User: The target is a PaaI family thioesterase from Aeromicrobium: MSDEVESSVRERAVAALNAGDLETATILNRELVRLHDRMGITIVSITEGSAETTMELNAETAGSAPGTVHGGMLATFADVTAAMALTRSLNDTEHIQVTTDMHIRYFRQPKSGPLTARASVVHRGRLILSAECVICDAEGRDLARATATYMLVQLPS

The starting nanobody is: DVQLVESGGGLVQPGGSLRLSCAASGDISNIIDMGWYRQAPGKQRELVATINKRDVTHYADSVKGRFTISRDNAKNTVYLQMNSLRPEDTAVYYCNALIAKDSLSIEEYWGQGTLVTVSS

Folding the sequences together gives this model.
Amino acid sequence: MSDEVESSVRERAVAALNAGDLETATILNRELVRLHDRMGITIVSITEGSAETTMELNAETAGSAPGTVHGGMLATFADVTAAMALTRSLNDTEHIQVTTDMHIRYFRQPKSGPLTARASVVHRGRLILSAECVICDAEGRDLARATATYMLVQLPS
Amino acid sequence: DVQLVESGGGLVQPGGSLRLSCAASGDISNIIDMGWYRQAPGKQRELVATINKRDVTHYADSVKGRFTISRDNAKNTVYLQMNSLRPEDTAVYYCNALIAKDSLSIEEYWGQGTLVTVSS
Repeated sequence: MSDEVESSVRERAVAALNAGDLETATILNRELVRLHDRMGITIVSITEGSAETTMELNAETAGSAPGTVHGGMLATFADVTAAMALTRSLNDTEHIQVTTDMHIRYFRQPKSGPLTARASVVHRGRLILSAECVICDAEGRDLARATATYMLVQLPS
Repeated sequence: DVQLVESGGGLVQPGGSLRLSCAASGDISNIIDMGWYRQAPGKQRELVATINKRDVTHYADSVKGRFTISRDNAKNTVYLQMNSLRPEDTAVYYCNALIAKDSLSIEEYWGQGTLVTVSS
């Protein structure tokens, strides 16, 4: 993907989110971040201060034991969803959110997928942002809970 | 192998209306969405409106309530109805399509542009 096409895709993803076109937003998010495509990330909702996404159970997300999900994939899933909940402005191209730390606690393995992550803003400071995220399986069982801190970093021009 | 052909630009007085058309042809079965951009002299190109296959639309704040994007599936054509035109709407308007060629690749296509001039 060229820099010009990527810029257009980012702009169109923001427009889709602002229009509530979550299907287009999901497609474009997966094209922008190939890991999100491999995880099967679907955007269910993004509202002020919260986000909900789903992740597939597949070969890319599988853990080392049969029938398990990789703990690192759950951490990534939480990070992605929390970052979506924390977006300050869908049109802000001057800053990025950089993860500074995340704590995640794992409770159990899923019975079935897709998995659901629900994130909420905990604190929105000038430069320091924090969120929390809960991950559940298709039966509604808590699989993991995370808290994460992000810093706004200005993009070099 | 994808072509976008624009039409409908021209000169119009403030408060007037124009309808732009963009006909898509070629390998277009996997269009994600289509839209209109505009570029005024000395300014950056800006997104004006988009429409997807489910007719979900988005508009720039500057055109909301005045412009309407629509499409005709049978003709693979997208329209931009521009009402209550103002001098600041003067620009070259470009049709754009994002097309998924496979699950890992998006291609972007542009029309040649059509000039809209709003002047008394």

Model: All complexes and binding outcomes here are computed predictions, not measurements.

User: Numbering sequentially along each chain, is the nanobody mutant D33Y, T57P a gain, a loss or neutral for binding?

Model: A large predicted loss. D33 in CDR1 forms a salt bridge with target R12, which tyrosine cannot replace, while binder T57 only grazes target A19. The mutant has no reliable pose. The lost charge is a plausible cause, though proline could also distort CDR2.

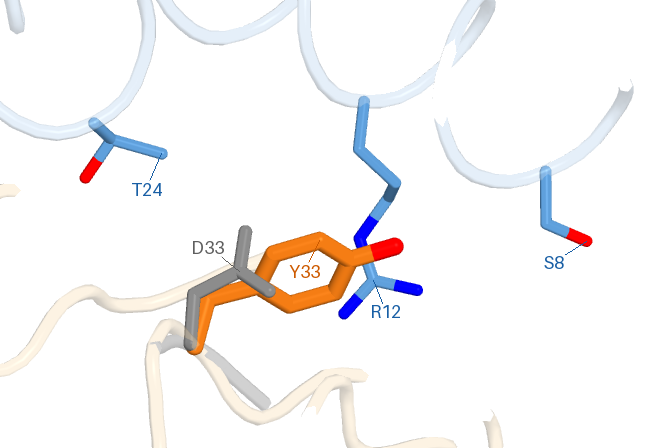
D33Y is overlaid on the earlier pose near target S8, R12 and T24, with the old side chain gray, the new one orange and the target blue. In every panel, a dashed line is a polar contact in that particular model; some don't hold up in repeat predictions, and the text doesn't count them.

User: Is binding preserved with R54Y and D102E?

Model: No, it is predicted to fall sharply. R54 in CDR2 pairs with target E23, whereas D102 in CDR3 has no steady partner. The mutant cannot be placed with confidence. A neutral ring may suit that acidic site less than a flexible, positive side chain.

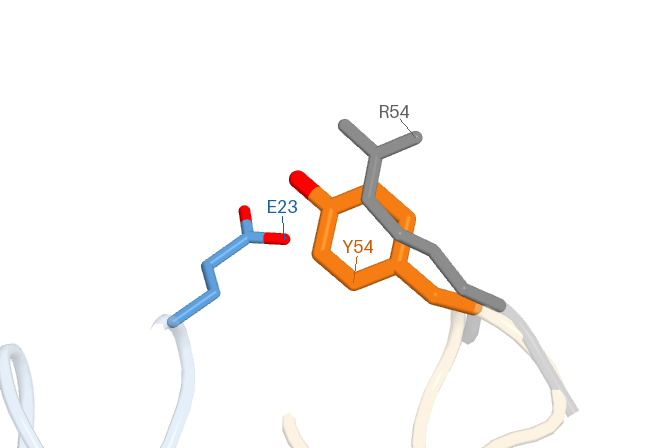
R54Y is laid onto the earlier pose beside target E23.

User: Do D33Q and E108W improve binding?

Model: No, the prediction is a severe regression, with no settled pose. Glutamine removes the charge facing target R12. E108 in CDR3 lies against target V5 and hydrogen-bonds to target S8, where tryptophan may be too bulky.

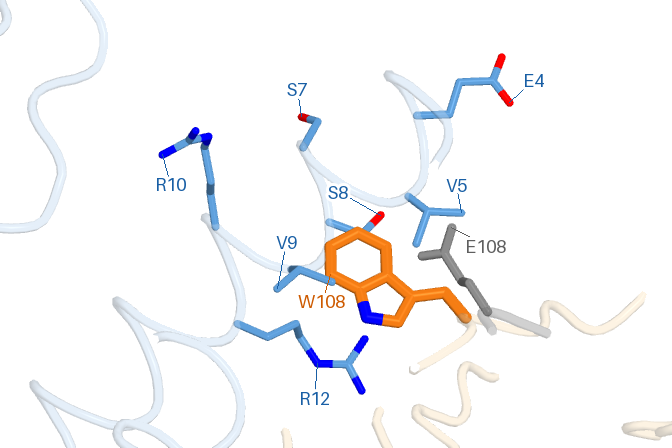
E108W is superimposed on the earlier pose near target V5, S8 and V9.

User: How would you label I31V, I32V, D33H and T57K together: gain, loss or neutral?

Model: A heavy computed loss. Binder I32 rests on target I27 and L28, while binder I31 and T57 contribute little contact. The new contacts are uncertain, but histidine again removes the negative charge opposite target R12, making that edit a suspect.

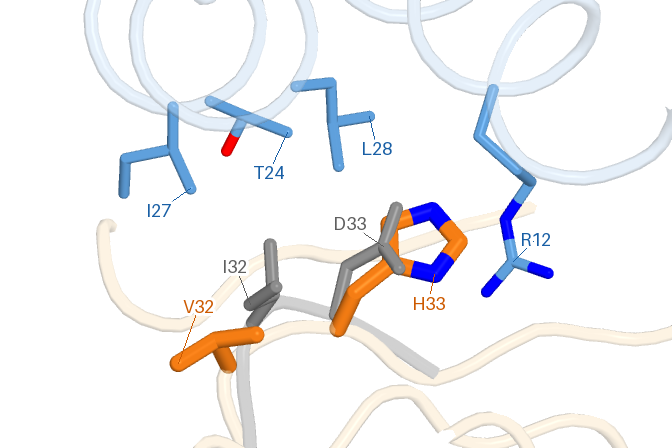
D33H and I32V are laid onto the earlier pose near target R12, T24, I27 and L28.

User: Does binding survive I32L, V56I, D102T and S105Y?

Model: It is predicted to be much weaker. The edits reshape binder I32, against target I27 and L28, and binder V56, against target D21. They also put a large ring where binder S105 brushes target E31. Poor fit is possible, but without a dependable pose the cause stays open.

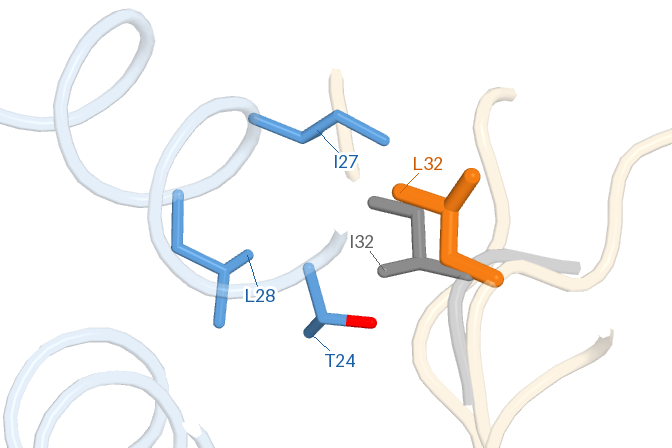
I32L is overlaid on the earlier pose beside target T24, I27 and L28.

User: Is the N52I, E108Q mutant an improvement?

Model: No, a major modelled regression, with uncertain placement. Isoleucine cannot make the hydrogen bond from binder N52 to target D21. Glutamine could in principle keep binder E108's bond to target S8, but lacks its charge. Either edit could be responsible.

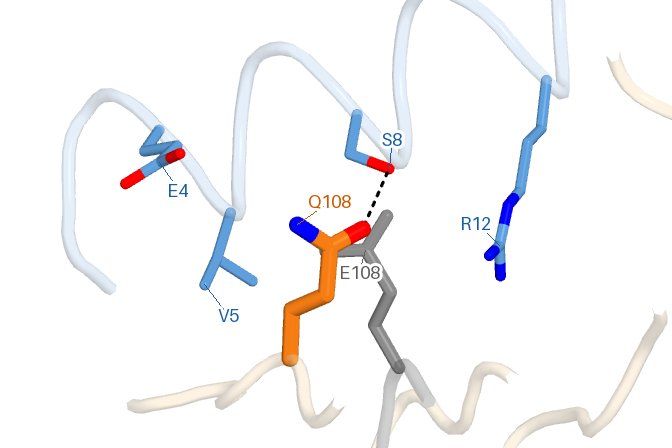
E108Q is shown with target E4, V5, S8 and R12.

User: Gain, loss or neutral for I32V with S103G?

Model: A predicted gain, and this becomes the best design so far. Binder V32 still meets target I27 but no longer L28, and binder position 103 has no steady contact before or after. These contacts do not explain the gain. Valine is evidently tolerated here, so its earlier failure probably involved the accompanying edits.

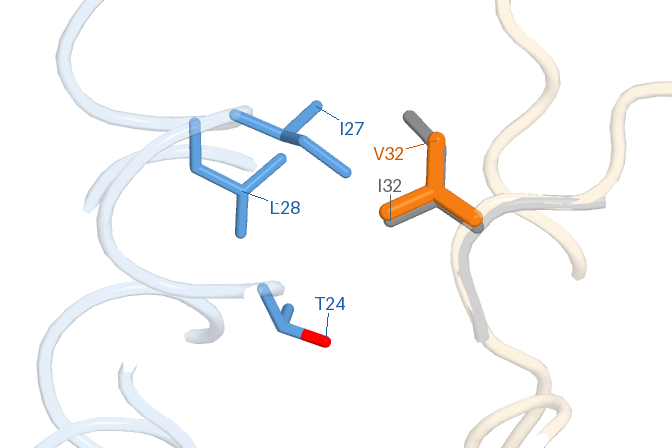
I32V is shown beside target T24, I27 and L28.

User: On that background, is binding preserved with N52S, R54K, L104F and S105R?

Model: Preserved and improved, the predictions say, so these edits join the best design so far. Binder S52 keeps the hydrogen bond to target D21, though not the one asparagine makes to target T24 in the preceding design. Binder K54 stays against target E23 without the salt bridge. In CDR3, F104 and R105 skim target E31 as their predecessors do, with F104 also just reaching target R34. Binder V32 regains target L28. No single edit can take the credit.

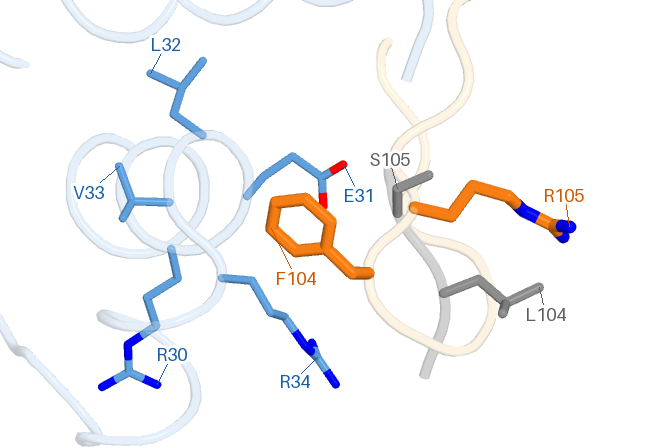
L104F and S105R are shown near target E31 and R34.

User: Does adding S52Y, V56I, G103V and I106T improve on that?

Model: No, predicted binding is far worse, and no clear pose emerges. Tyrosine may crowd target D21, which binder S52 and V56 both contact. Binder G103 hardly reaches target R34, but binder I106 leans on target E31 and hydrogen-bonds to it through the backbone. Threonine would offer less nonpolar surface there.

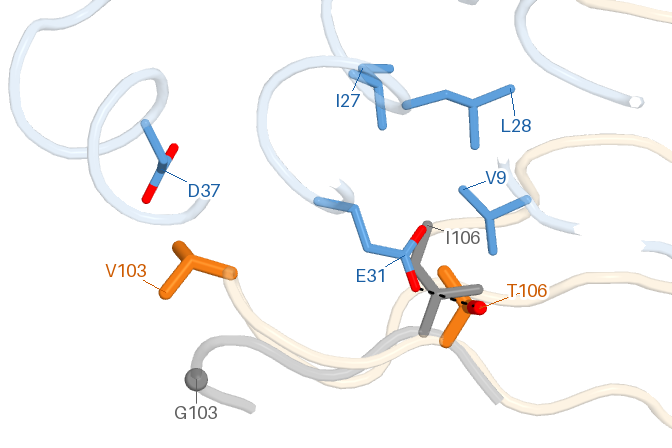
I106T and G103V are shown with target V9, L28, E31 and D37.

User: Which label fits D33N, N96I, L98N and R105K: gain, loss or neutral?

Model: A steep predicted loss against the best design so far. Binder D33, N96 and L98 surround target R12 with a salt bridge, a hydrogen bond and nonpolar contact, and L98 also meets target V9. The mutant's pose is unresolved, but these edits probably dismantle that arrangement.

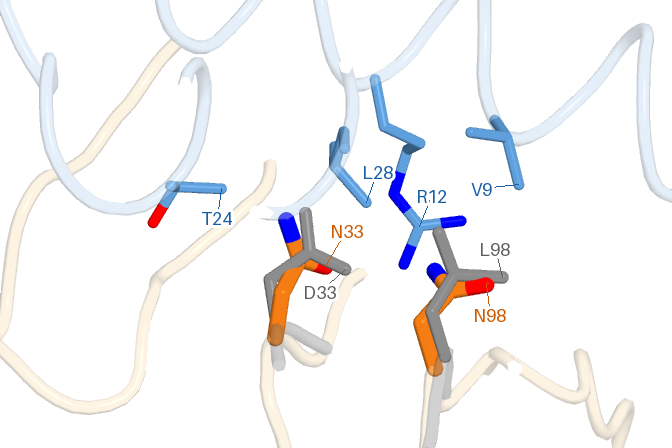
L98N and D33N are laid onto the earlier pose near target V9 and R12.

User: Is binding retained with S52R and F104E?

Model: No, it is computed to drop greatly, leaving no trustworthy pose. Arginine might seem to suit target D21, but may be too long for the space binder S52 occupies. F104E also brings a negative charge near target E31, which could repel it.

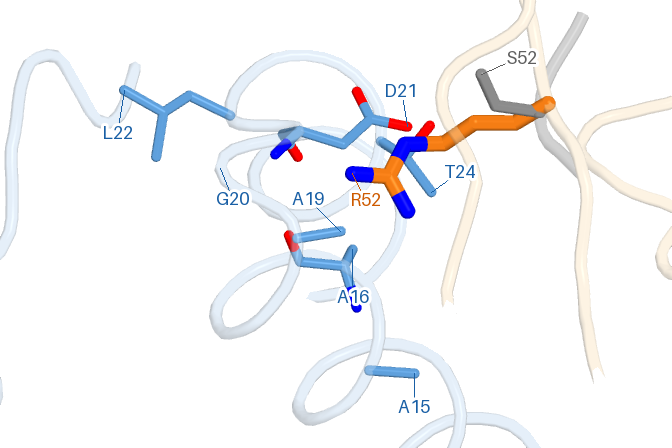
S52R is overlaid on the earlier pose near target A19, D21 and T24.

User: Are V32D, D33Y, N96R and I106V an improvement?

Model: No, a large predicted regression. No convincing pose forms, so the reasons are inferred: V32D puts charge against target I27 and L28, while D33Y and N96R leave target R12 facing a positive charge instead of a negative one. I106V trims the side chain beside target E31.

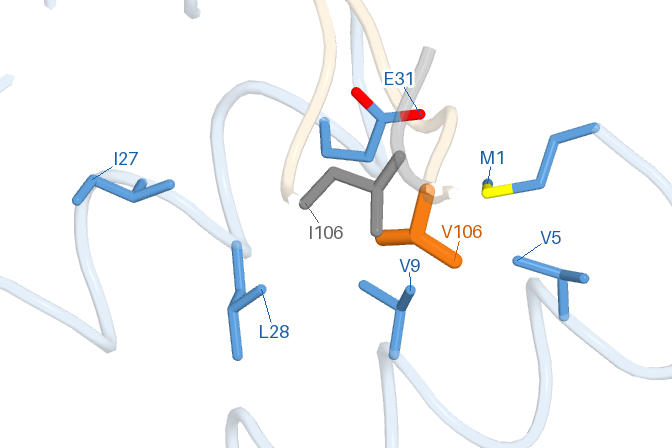
I106V is superimposed on the earlier pose near target V9, L28 and E31.

User: Is H58L with R105K a gain, a loss or neutral?

Model: A large modelled loss. Binder H58 sits against target A15 and hydrogen-bonds to its backbone. Leucine instead meets target E11 and R12 in a shifted pose, and binder K105 has no steady contact. Binder Y37 gains target E4 and V5, and binder R45 pairs with that E4. However, binder Y37 loses its bond to target E11, binder L47 leaves the same residue, and binder V32 leaves target L28. Histidine may help hold the nanobody in register.

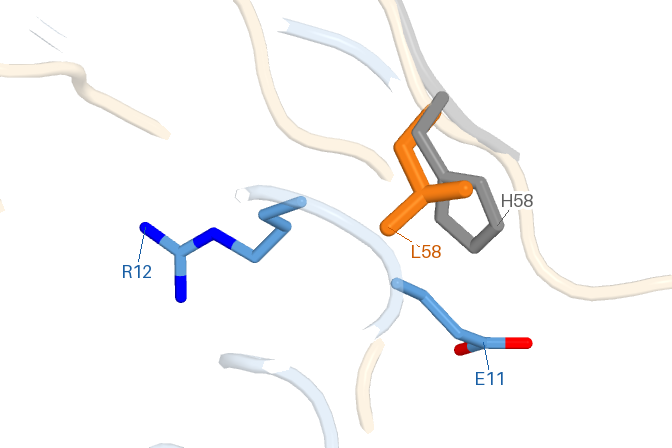
H58L is shown near target E11 and R12, with the old binder laid onto the new pose.

User: Does binding hold with V32L and E108T?

Model: No, it is expected to weaken greatly, and the placement is unreliable. Leucine may fit target I27 and L28 less well than a beta-branched side chain. Threonine may be too short to reach target V5 and S8 as binder E108 does.

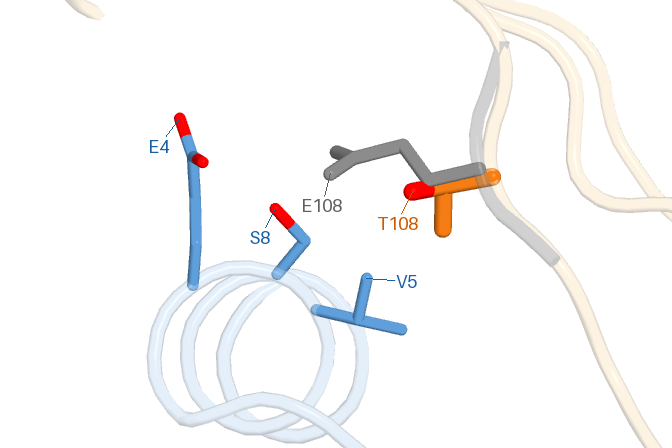
E108T is laid onto the earlier pose beside target E4, V5 and S8.

User: Do K54Y, V56R, R105H and I106Y make a better binder?

Model: No, a far poorer one by prediction. Larger side chains replace those lying against target E23, D21 and E31. Crowding is plausible, though there is no firm pose to confirm it.

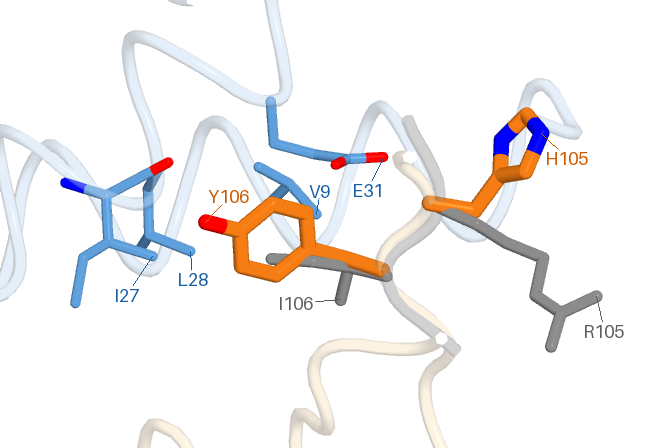
I106Y and R105H are overlaid on the earlier pose near target V9, I27, L28 and E31.

User: Gain, loss or neutral for D33E, G35Y, S52W and F104L?

Model: A severe predicted loss, with no well-defined complex. D33E keeps the charge facing target R12 but lengthens its reach, G35Y adds a ring close to that arginine, and S52W adds bulk at target D21. The rings may clash, so glutamate cannot be judged separately.

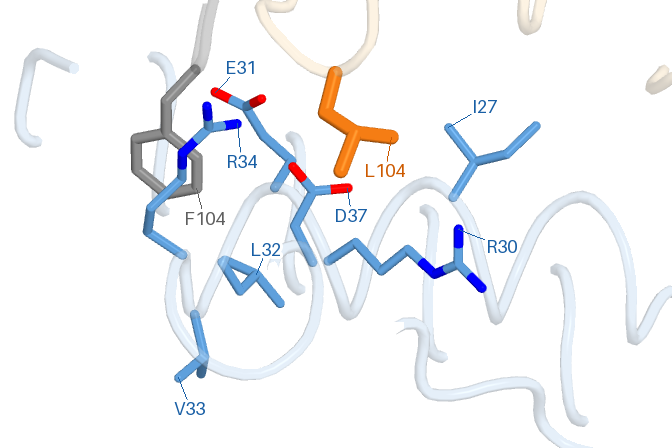
F104L is laid onto the earlier pose near target E31 and R34.

User: Which design is best overall, and what does this target want?

Model: The best predicted binder carries I32V, N52S, R54K, S103G, L104F and S105R: DVQLVESGGGLVQPGGSLRLSCAASGDISNIVDMGWYRQAPGKQRELVATISKKDVTHYADSVKGRFTISRDNAKNTVYLQMNSLRPEDTAVYYCNALIAKDGFRIEEYWGQGTLVTVSS

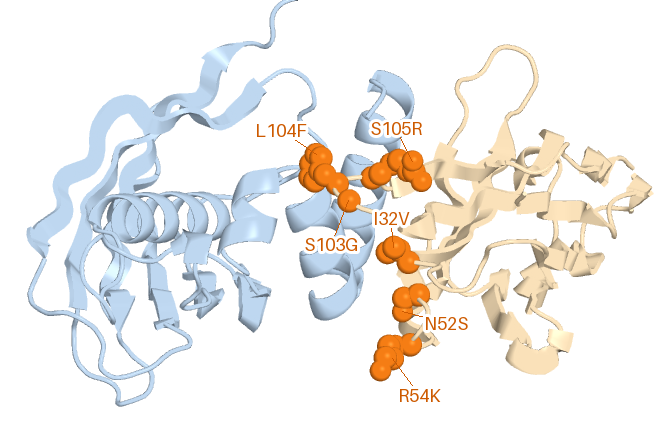
The final complex shows the target in pale blue, the binder in pale orange and the changed side chains as orange spheres.

Its interface is modelled with moderate confidence. The predictions favor enclosing target R12 with the binder's acidic D33, hydrogen-bonding Y37 and N96, and close-fitting L47, T50 and L98. Every mutant that replaces D33 fares far worse.

Around that core, they favor binder valine or isoleucine at 32 for target I27 and L28, a small hydrogen-bond donor at 52 and compact V56 for target D21, and a flexible positive residue at 54 for target E23. They also favor keeping the binder's polar H58 at target A15, nonpolar I106 at target E31, and long, acidic E108 at target V5 and S8.

They disfavor losing the charge at binder position 33, bulky residues at 52, leucine or aspartate at 32, and tyrosine at 54. Because every mutant combines edits, each of these preferences remains an inference.